# Substitutions in a minibinder against a VapC family toxin

The minibinder covers a largely helical surface of a bacterial VapC family toxin, from a type II toxin-antitoxin system. Hydrophobic patches lie among acidic and basic side chains, with neighbouring loops completing the site.

Target sequence: MCWLICCANIPAVAWFDALHEDEELAVSGYVVMELIQGCRNKAEQDRVQRELATYGVVWLSSTDCDQALDVFATYRFSHNAGVLDVLIGQTAVALGVPLHTFNQRHYSFIPGVQTIQPYTKSG

Starting binder: QRRRLRSPIRLFLVVFRPSGRLAMLMTERADDEEELREIRRLFREIARDFEARGYDVLLRSVVLNQ

Predicted structure:
């Protein structure tokens, strides 16, 4: 899941605080795997995994995975579709939640996805 | 025409509350040098804002195999 700020010059914390603190957050398992790949050492990986254990990790059903494959194959070359981006988008569709992104073109081709740009940057 | 990267790069922004609990996770893919520069700038700006408020932030990236 991506969560971003919606205001020019307003701190990201202000947007984040406007969300309900009690809301359950879920994280795509595919994103977690890529994040672990980006960790610098085992201690950092352990920190990330420990804190993620307090959230629901979401995986696609095999049917949703088949749909993700079809979407990726259909749009790979026409839209430069990315594997993780398609998996993220398909997860958002399955959960019925919007994606917050500054690169809406990376997701907009995915059937049923809703994208929200957090805010408009000048210049 | 934008200059393409040899391999796309995925960037991560991970925000922890002062308590140590995860608050936010963001990720974006960059396919060209301009996208990479913009996402890095944006993520650094967001990180500074959270850090000023006592949050802890990790900025990380992964080179994607093509």
């Amino acid at each position: 899941m991506c969560w971003l700020i919606c205001c020019a010059n307003i701190p990201a914390v202000a947007w984040f605080d406007a969300l309900h603190e009690d809301e359950e957050l879920a994280v795509s398992g595919y994103v977690v795997m890529e994040l672990i790949q980006g960790c610098r050492n085992k201690a950092e990986q352990d920190r990330v995994q420990r804190e993620l254990a307090t959230y629901g990790v979401v995986w696609l059903s095999s049917t949703d995975c088949d749909q993700a494959l079809d979407v990726f194959a259909t749009y790979r070359f026409s839209h430069n579709a990315g594997v993780l981006d398609v998996l993220i988008g398909q997860t958002a569709v399955a959960l019925g939640v919007p994606l917050h992104t500054f690169n809406q073109r990376h997701y907009s081709f995915i059937p049923g996805v809703q994208t929200i740009q957090p805010y408009t940057k000048s210049g | 025409q934008r200059r393409r990267l040899r391999s796309p790069i995925r960037l991560f922004l991970v925000v922890f509350r002062p308590s140590g609990r995860l608050a936010m996770l963001m990720t974006e893919r960059a396919d060209d040098e301009e996208e990479l520069r913009e996402i890095r700038r944006l993520f650094r700006e967001i990180a500074r804002d959270f850090e000023a408020r006592g949050y802890d932030v990790l900025l990380r990236s992964v080179v994607l195999n093509q």

All structures and binding effects here are model predictions, and experiments might show something different. Each step begins from the working design, the best so far.

## Step 1: Phe12→Leu, Asp49→Glu and Leu58→Lys

Binder Phe12 rests on target Glu34 and Leu35, binder Asp49 hydrogen-bonds to the target backbone at Ala12 and Val13, and binder Leu58 makes only glancing contact. The variant is expected to be a weaker binder and is dropped. It has no reliable modelled placement, and no single substitution can be blamed.

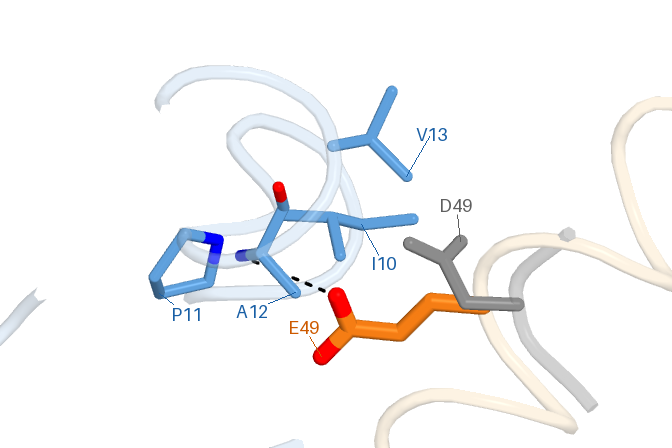
Asp49→Glu, with the old side chain gray, the new one orange, and target residues including Ala12 and Val13 blue. In every panel, a dashed line is a polar contact in that particular model; only those that persist from model to model count as bonds in the text.

## Step 2: Glu45→Arg

Glu45, on the binder's helix, has no lasting target contact. Predicted binding is essentially unchanged, so glutamate stays. Arginine only brushes target Ala8, Tyr119 and Gly123, probably too lightly to matter.

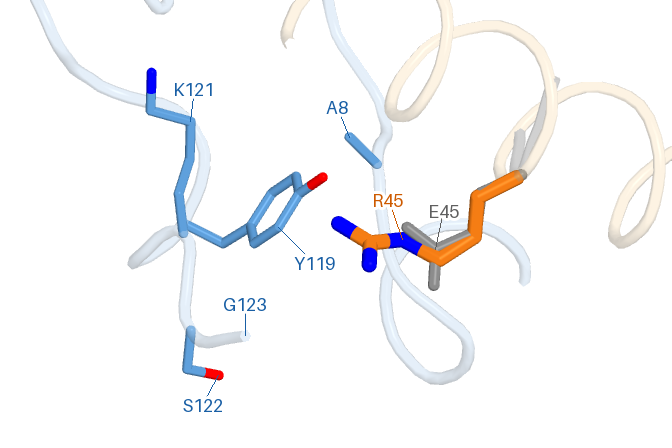
Glu45→Arg beside target Ala8, Tyr119 and Gly123.

## Step 3: Ile46→Tyr

Ile46, on the same helix, sits against target Ala12. With tyrosine, the protein is expected to be a stronger binder and becomes the working design. The new residue keeps that contact, reaches target Phe102 and Tyr119, and hydrogen-bonds to the Tyr119 backbone. A large ring with a polar tip seems to suit these aromatic loop residues.

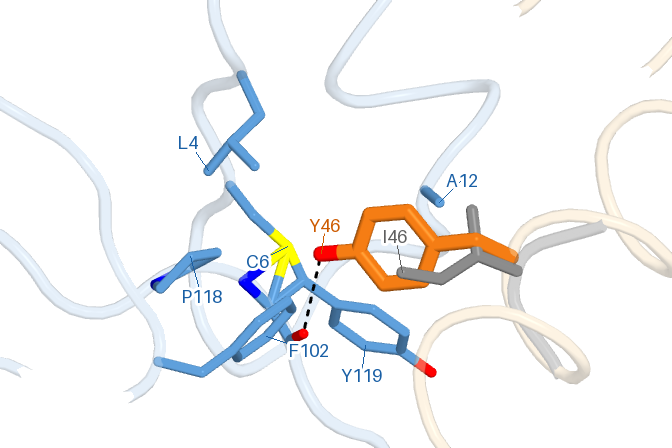
Ile46→Tyr with target Ala12, Phe102 and Tyr119.

## Step 4: Arg60→Ile

On the binder's third strand, Arg60 forms a salt bridge with target Glu44 but lies against the like-charged target Arg40. A weaker binder is expected, and arginine remains. Isoleucine meets target Leu35 and Gly38, which apparently cannot repay the lost salt bridge.

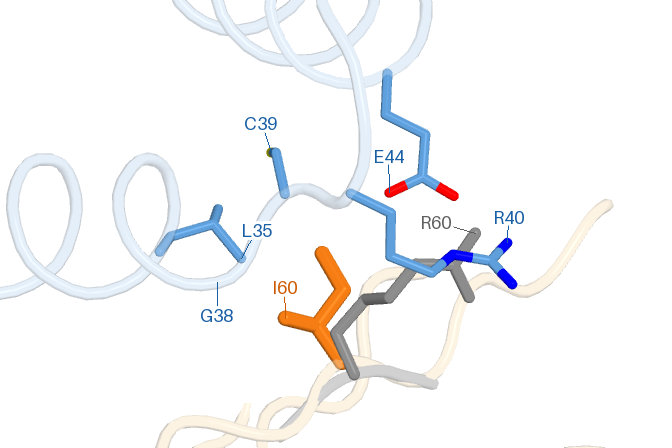
Arg60→Ile near target Leu35, Gly38, Arg40 and Glu44.

## Step 5: Arg29→Leu

Arg29, on the binder's second strand, pairs with target Asp85, hydrogen-bonds to the backbone of target Asn80 and touches target His106. The leucine variant, expected to be a weaker binder, is set aside. It lies against Asp85 and His106 but makes neither polar interaction, suggesting that packing alone is insufficient here.

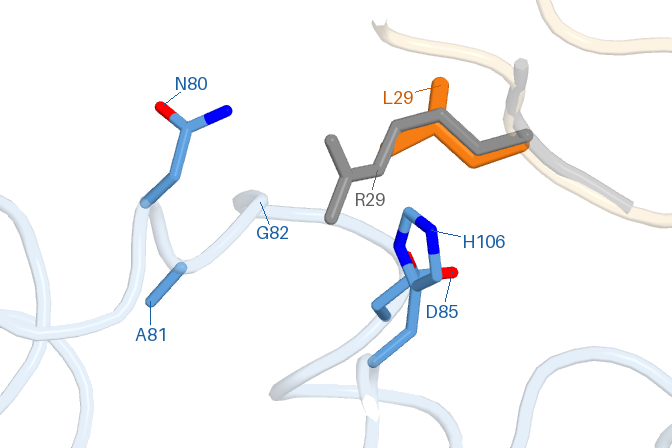
Arg29→Leu with target Asn80, Asp85 and His106.

## Step 6: Asp31→Ser

Asp31, in a binder loop, hydrogen-bonds to target Asn80. This substitution is expected to give a stronger binder and is carried forward. Serine only grazes Asn80, while binder Glu35 gains a hydrogen bond to target His106 and binder Tyr55 loses one to target Asp17. These contacts do not clearly explain the gain.

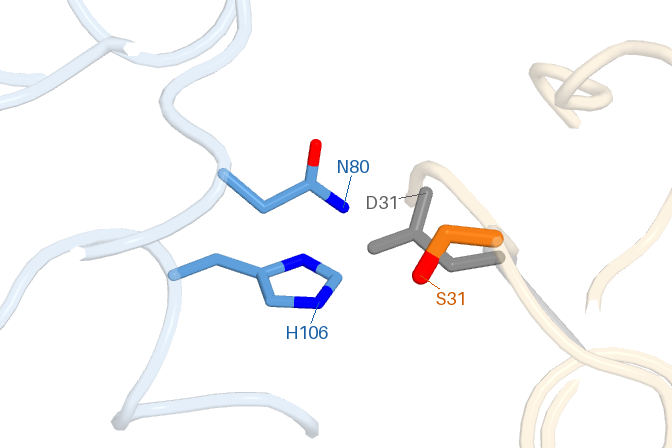
Asp31→Ser beside target Asn80 and His106.

## Step 7: Arg10→Leu, Leu42→Phe and Ser61→His

On the binder, first-strand Arg10 forms salt bridges with target Glu34 and Asp85, helical Leu42 contacts target Phe102 and Thr120, and third-strand Ser61 skims target Gly38. The combination is expected to be a much weaker binder and is discarded. No dependable arrangement of the complex emerges. Lost charge pairing may contribute, but the three effects cannot be separated.

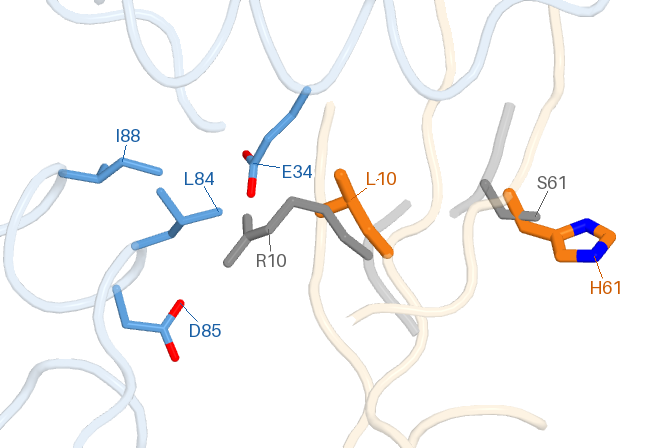
Arg10→Leu and Ser61→His, shown with target Glu34, Leu84 and Asp85.

## Step 8: Gly20→Asp

Gly20, in a binder loop, lightly touches target Glu51. Aspartate is expected to make a weaker binder, so glycine stays. The contact remains faint and offers no clear explanation, though charge repulsion or loop strain is possible.

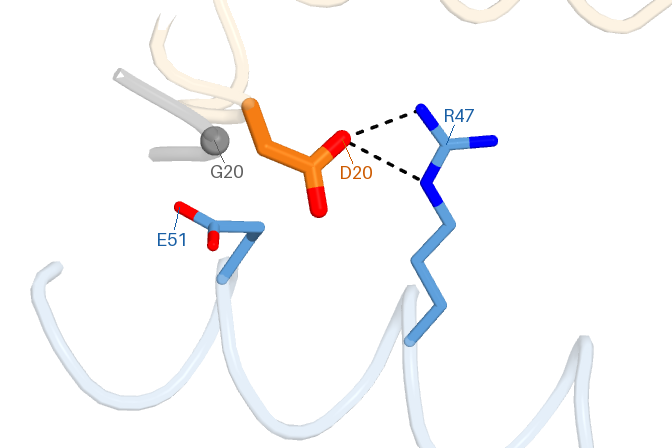
Gly20→Asp near target Arg47 and Glu51.

## Step 9: Arg53→Ala

Arg53, on the binder's helix, leans on target Ile10 and Val13. The variant is expected to bind about as well, and the working design stands. Alanine scarcely reaches either residue, so this packing probably contributes little.

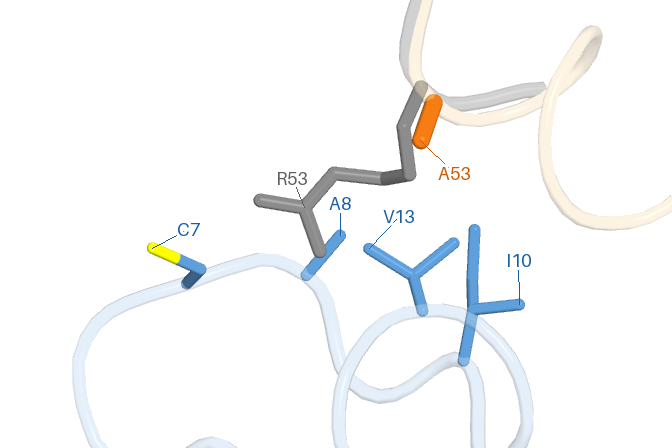
Arg53→Ala with target Ile10 and Val13.

## Step 10: Arg53→Glu

Here the same arginine, lying against target Ile10 and Val13, takes the opposite charge. Neither a stronger nor a weaker binder is expected, and the variant is not adopted. Glutamate just brushes Val13. Elsewhere, two salt bridges form and one breaks. The position appears tolerant of either charge.

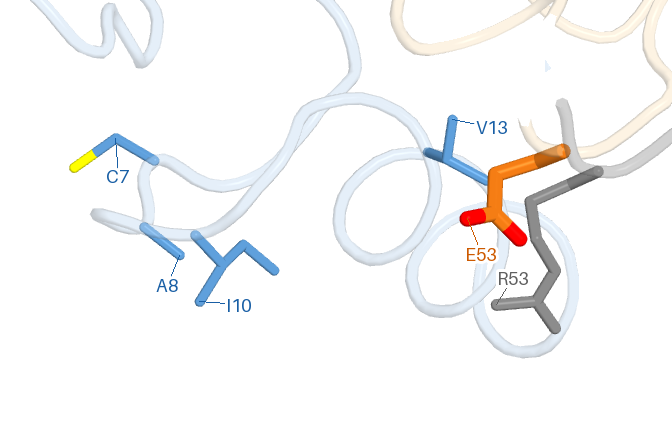
Arg53→Glu with target Ile10 and Val13.

## Step 11: Ile39→Thr

Ile39, on the binder's helix, makes slight contact with target Asn103. Expected binding holds level, leaving the working design unchanged. Threonine is equally peripheral. Binder Glu28 gains a hydrogen bond to Asn103 while binder Arg10 loses its bridge to target Glu34, changes that may cancel.

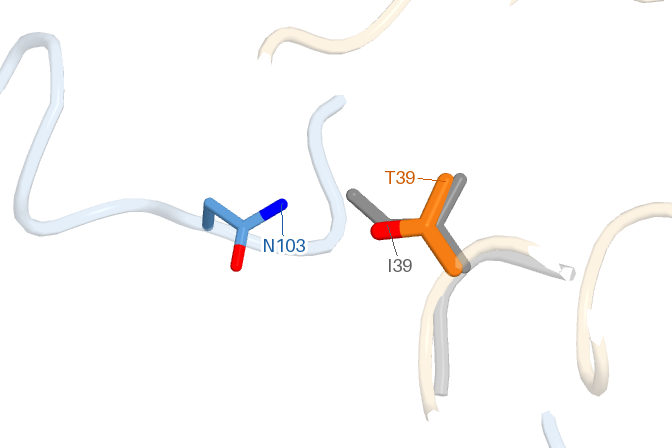
Ile39→Thr beside target Asn103.

## Step 12: Phe16→Met

The binder's Phe16, on its first strand, lies against target Arg47 and Glu51. A much weaker binder is expected, so phenylalanine is kept. Methionine retains only a faint contact with Arg47. A flat, rigid ring probably covers the carbon stems of these charged residues better than a flexible chain does.

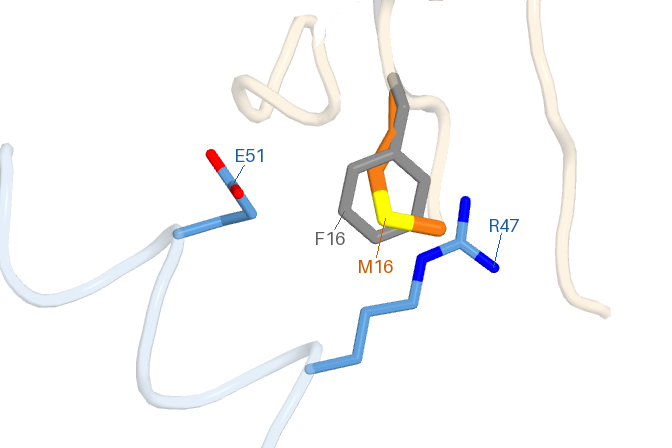
Binder Phe16→Met with target Arg47 and Glu51.

## Step 13: Met26→Leu

Met26, on the binder's second strand, nestles against target Phe102 and Pro118. The variant is expected to be a far weaker binder and is rejected. Leucine contacts target Ile5 and Cys6 instead, and neighbouring contacts shift. Both side chains are hydrophobic, so methionine's longer, unbranched shape is the likely advantage.

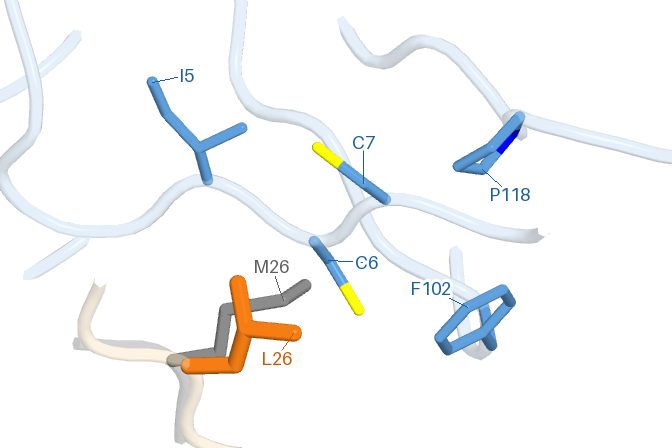
Met26→Leu among target Ile5, Cys6, Phe102 and Pro118.

## Step 14: Ala23→Val, Ile39→Thr and Arg53→Glu

Ala23, on the binder's second strand, touches target Phe16. Binder Ile39 grazes target Asn103, and binder Arg53 rests on target Ile10 and Val13. Together, the substitutions are expected to yield a stronger binder, and all three enter the working design.

Valine stays on target Phe16, threonine remains peripheral, and glutamate has no steady partner. Binder Leu22 gains a backbone hydrogen bond to target Glu51, binder Glu28 a hydrogen bond to target Asn103, and binder Asp49 a salt bridge to target Lys121. The two helix substitutions are neutral individually, which hints at a role for valine's added bulk, but valine is never tested alone.

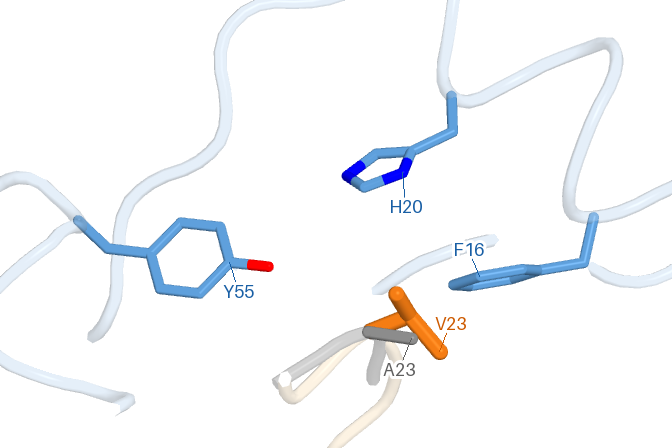
Ala23→Val near target Phe16, His20 and Tyr55.

## Step 15: Leu58→Arg

Leu58, on the binder's third strand, now sits against target Glu44. With arginine, the design is expected to be a weaker binder, so leucine remains. The new positive charge lands near target Arg47, making repulsion a plausible cause.

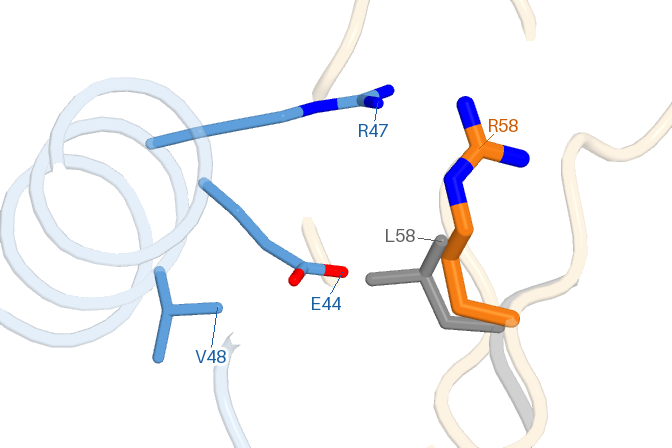
Leu58→Arg with target Glu44, Arg47 and Val48.

## Step 16: Arg10→Ser

Binder Arg10 contacts target Leu84 and forms a salt bridge with target Asp85. Shortening it is expected to produce a weaker binder, and the change is dropped. Serine hydrogen-bonds to target Glu34, and binder Arg29 rearranges its contacts, but neither seems to replace the long, charged reach to Asp85.

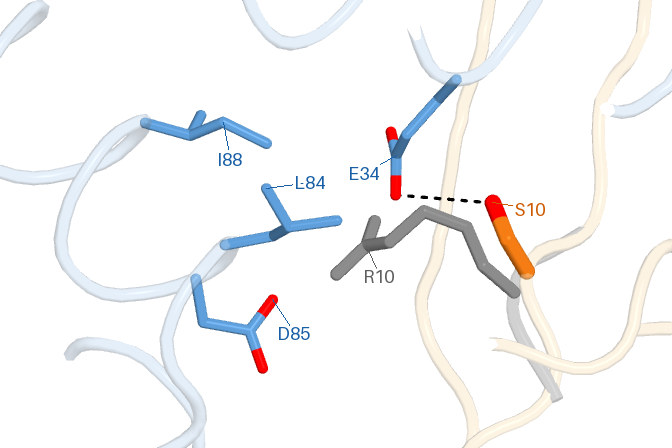
Arg10→Ser beside target Glu34, Leu84 and Asp85.

## Step 17: Tyr55→Ala

The binder's Tyr55, in a loop, rests on target Val13. A comparable binder is expected, and tyrosine stays. Alanine makes no persistent contact, suggesting that this packing is dispensable.

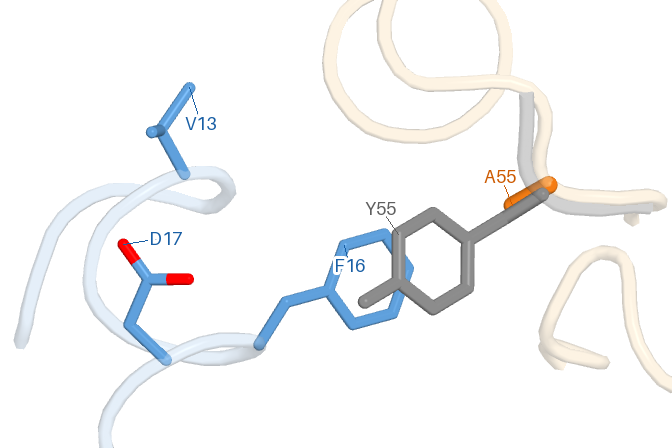
Binder Tyr55→Ala near target Val13, Phe16 and Asp17.

## Step 18: Val23→Pro, Glu28→Gln and Tyr46→Ile

Binder Val23 touches target Phe16. Binder Glu28 hydrogen-bonds to target Thr101, Asn103 and the Phe102 backbone, while binder Tyr46 engages target Phe102 and the Tyr119 backbone. This variant is expected to be a much weaker binder and is not kept.

Proline moves to target Glu51, Leu52 and Tyr55, glutamine merely rests on Asn103, and isoleucine returns to target Ala12. Lost hydrogen bonds and a strand distorted by proline could both contribute, though no substitution is isolated.

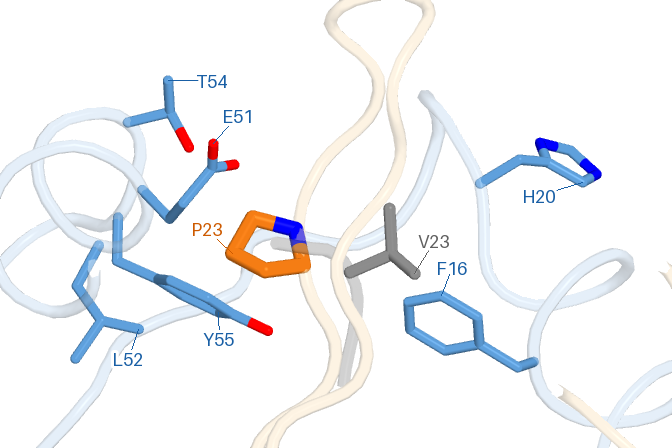
Val23→Pro among target Phe16, Glu51, Leu52 and Tyr55.

## The best design and what the target favors

Best design: QRRRLRSPIRLFLVVFRPSGRLVMLMTERASDEEELRETRRLFREYARDFEAEGYDVLLRSVVLNQ

It carries Ala23→Val, Asp31→Ser, Ile39→Thr, Ile46→Tyr and Arg53→Glu. Its interface is confidently modelled, and it is expected to be a much stronger binder than the starting design.

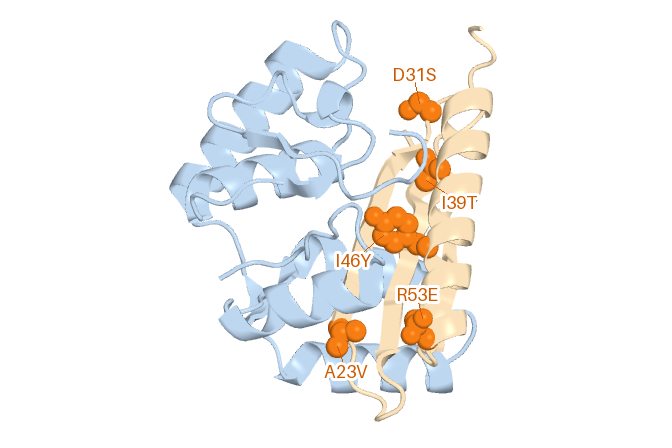
The whole complex, with the target pale blue, the binder pale orange and the substituted side chains as orange spheres.

The predictions favor arginines at binder positions 10 and 29 to pair with target Asp85, and at 60 to pair with target Glu44. They also favor particular shapes on the binder: phenylalanine at 16 against target Arg47 and Glu51, methionine at 26 against target Phe102 and Pro118, and tyrosine at 46 spanning target Phe102 and the Tyr119 backbone. Serine is preferred to aspartate at binder position 31, while valine at 23 is supported only in combination.

Binder positions 39, 45, 53 and 55 tolerate the substitutions tried. The predictions argue against trading the arginine salt bridges for uncharged side chains, placing aspartate at binder position 20, or putting a positive charge at 58 beside target Arg47.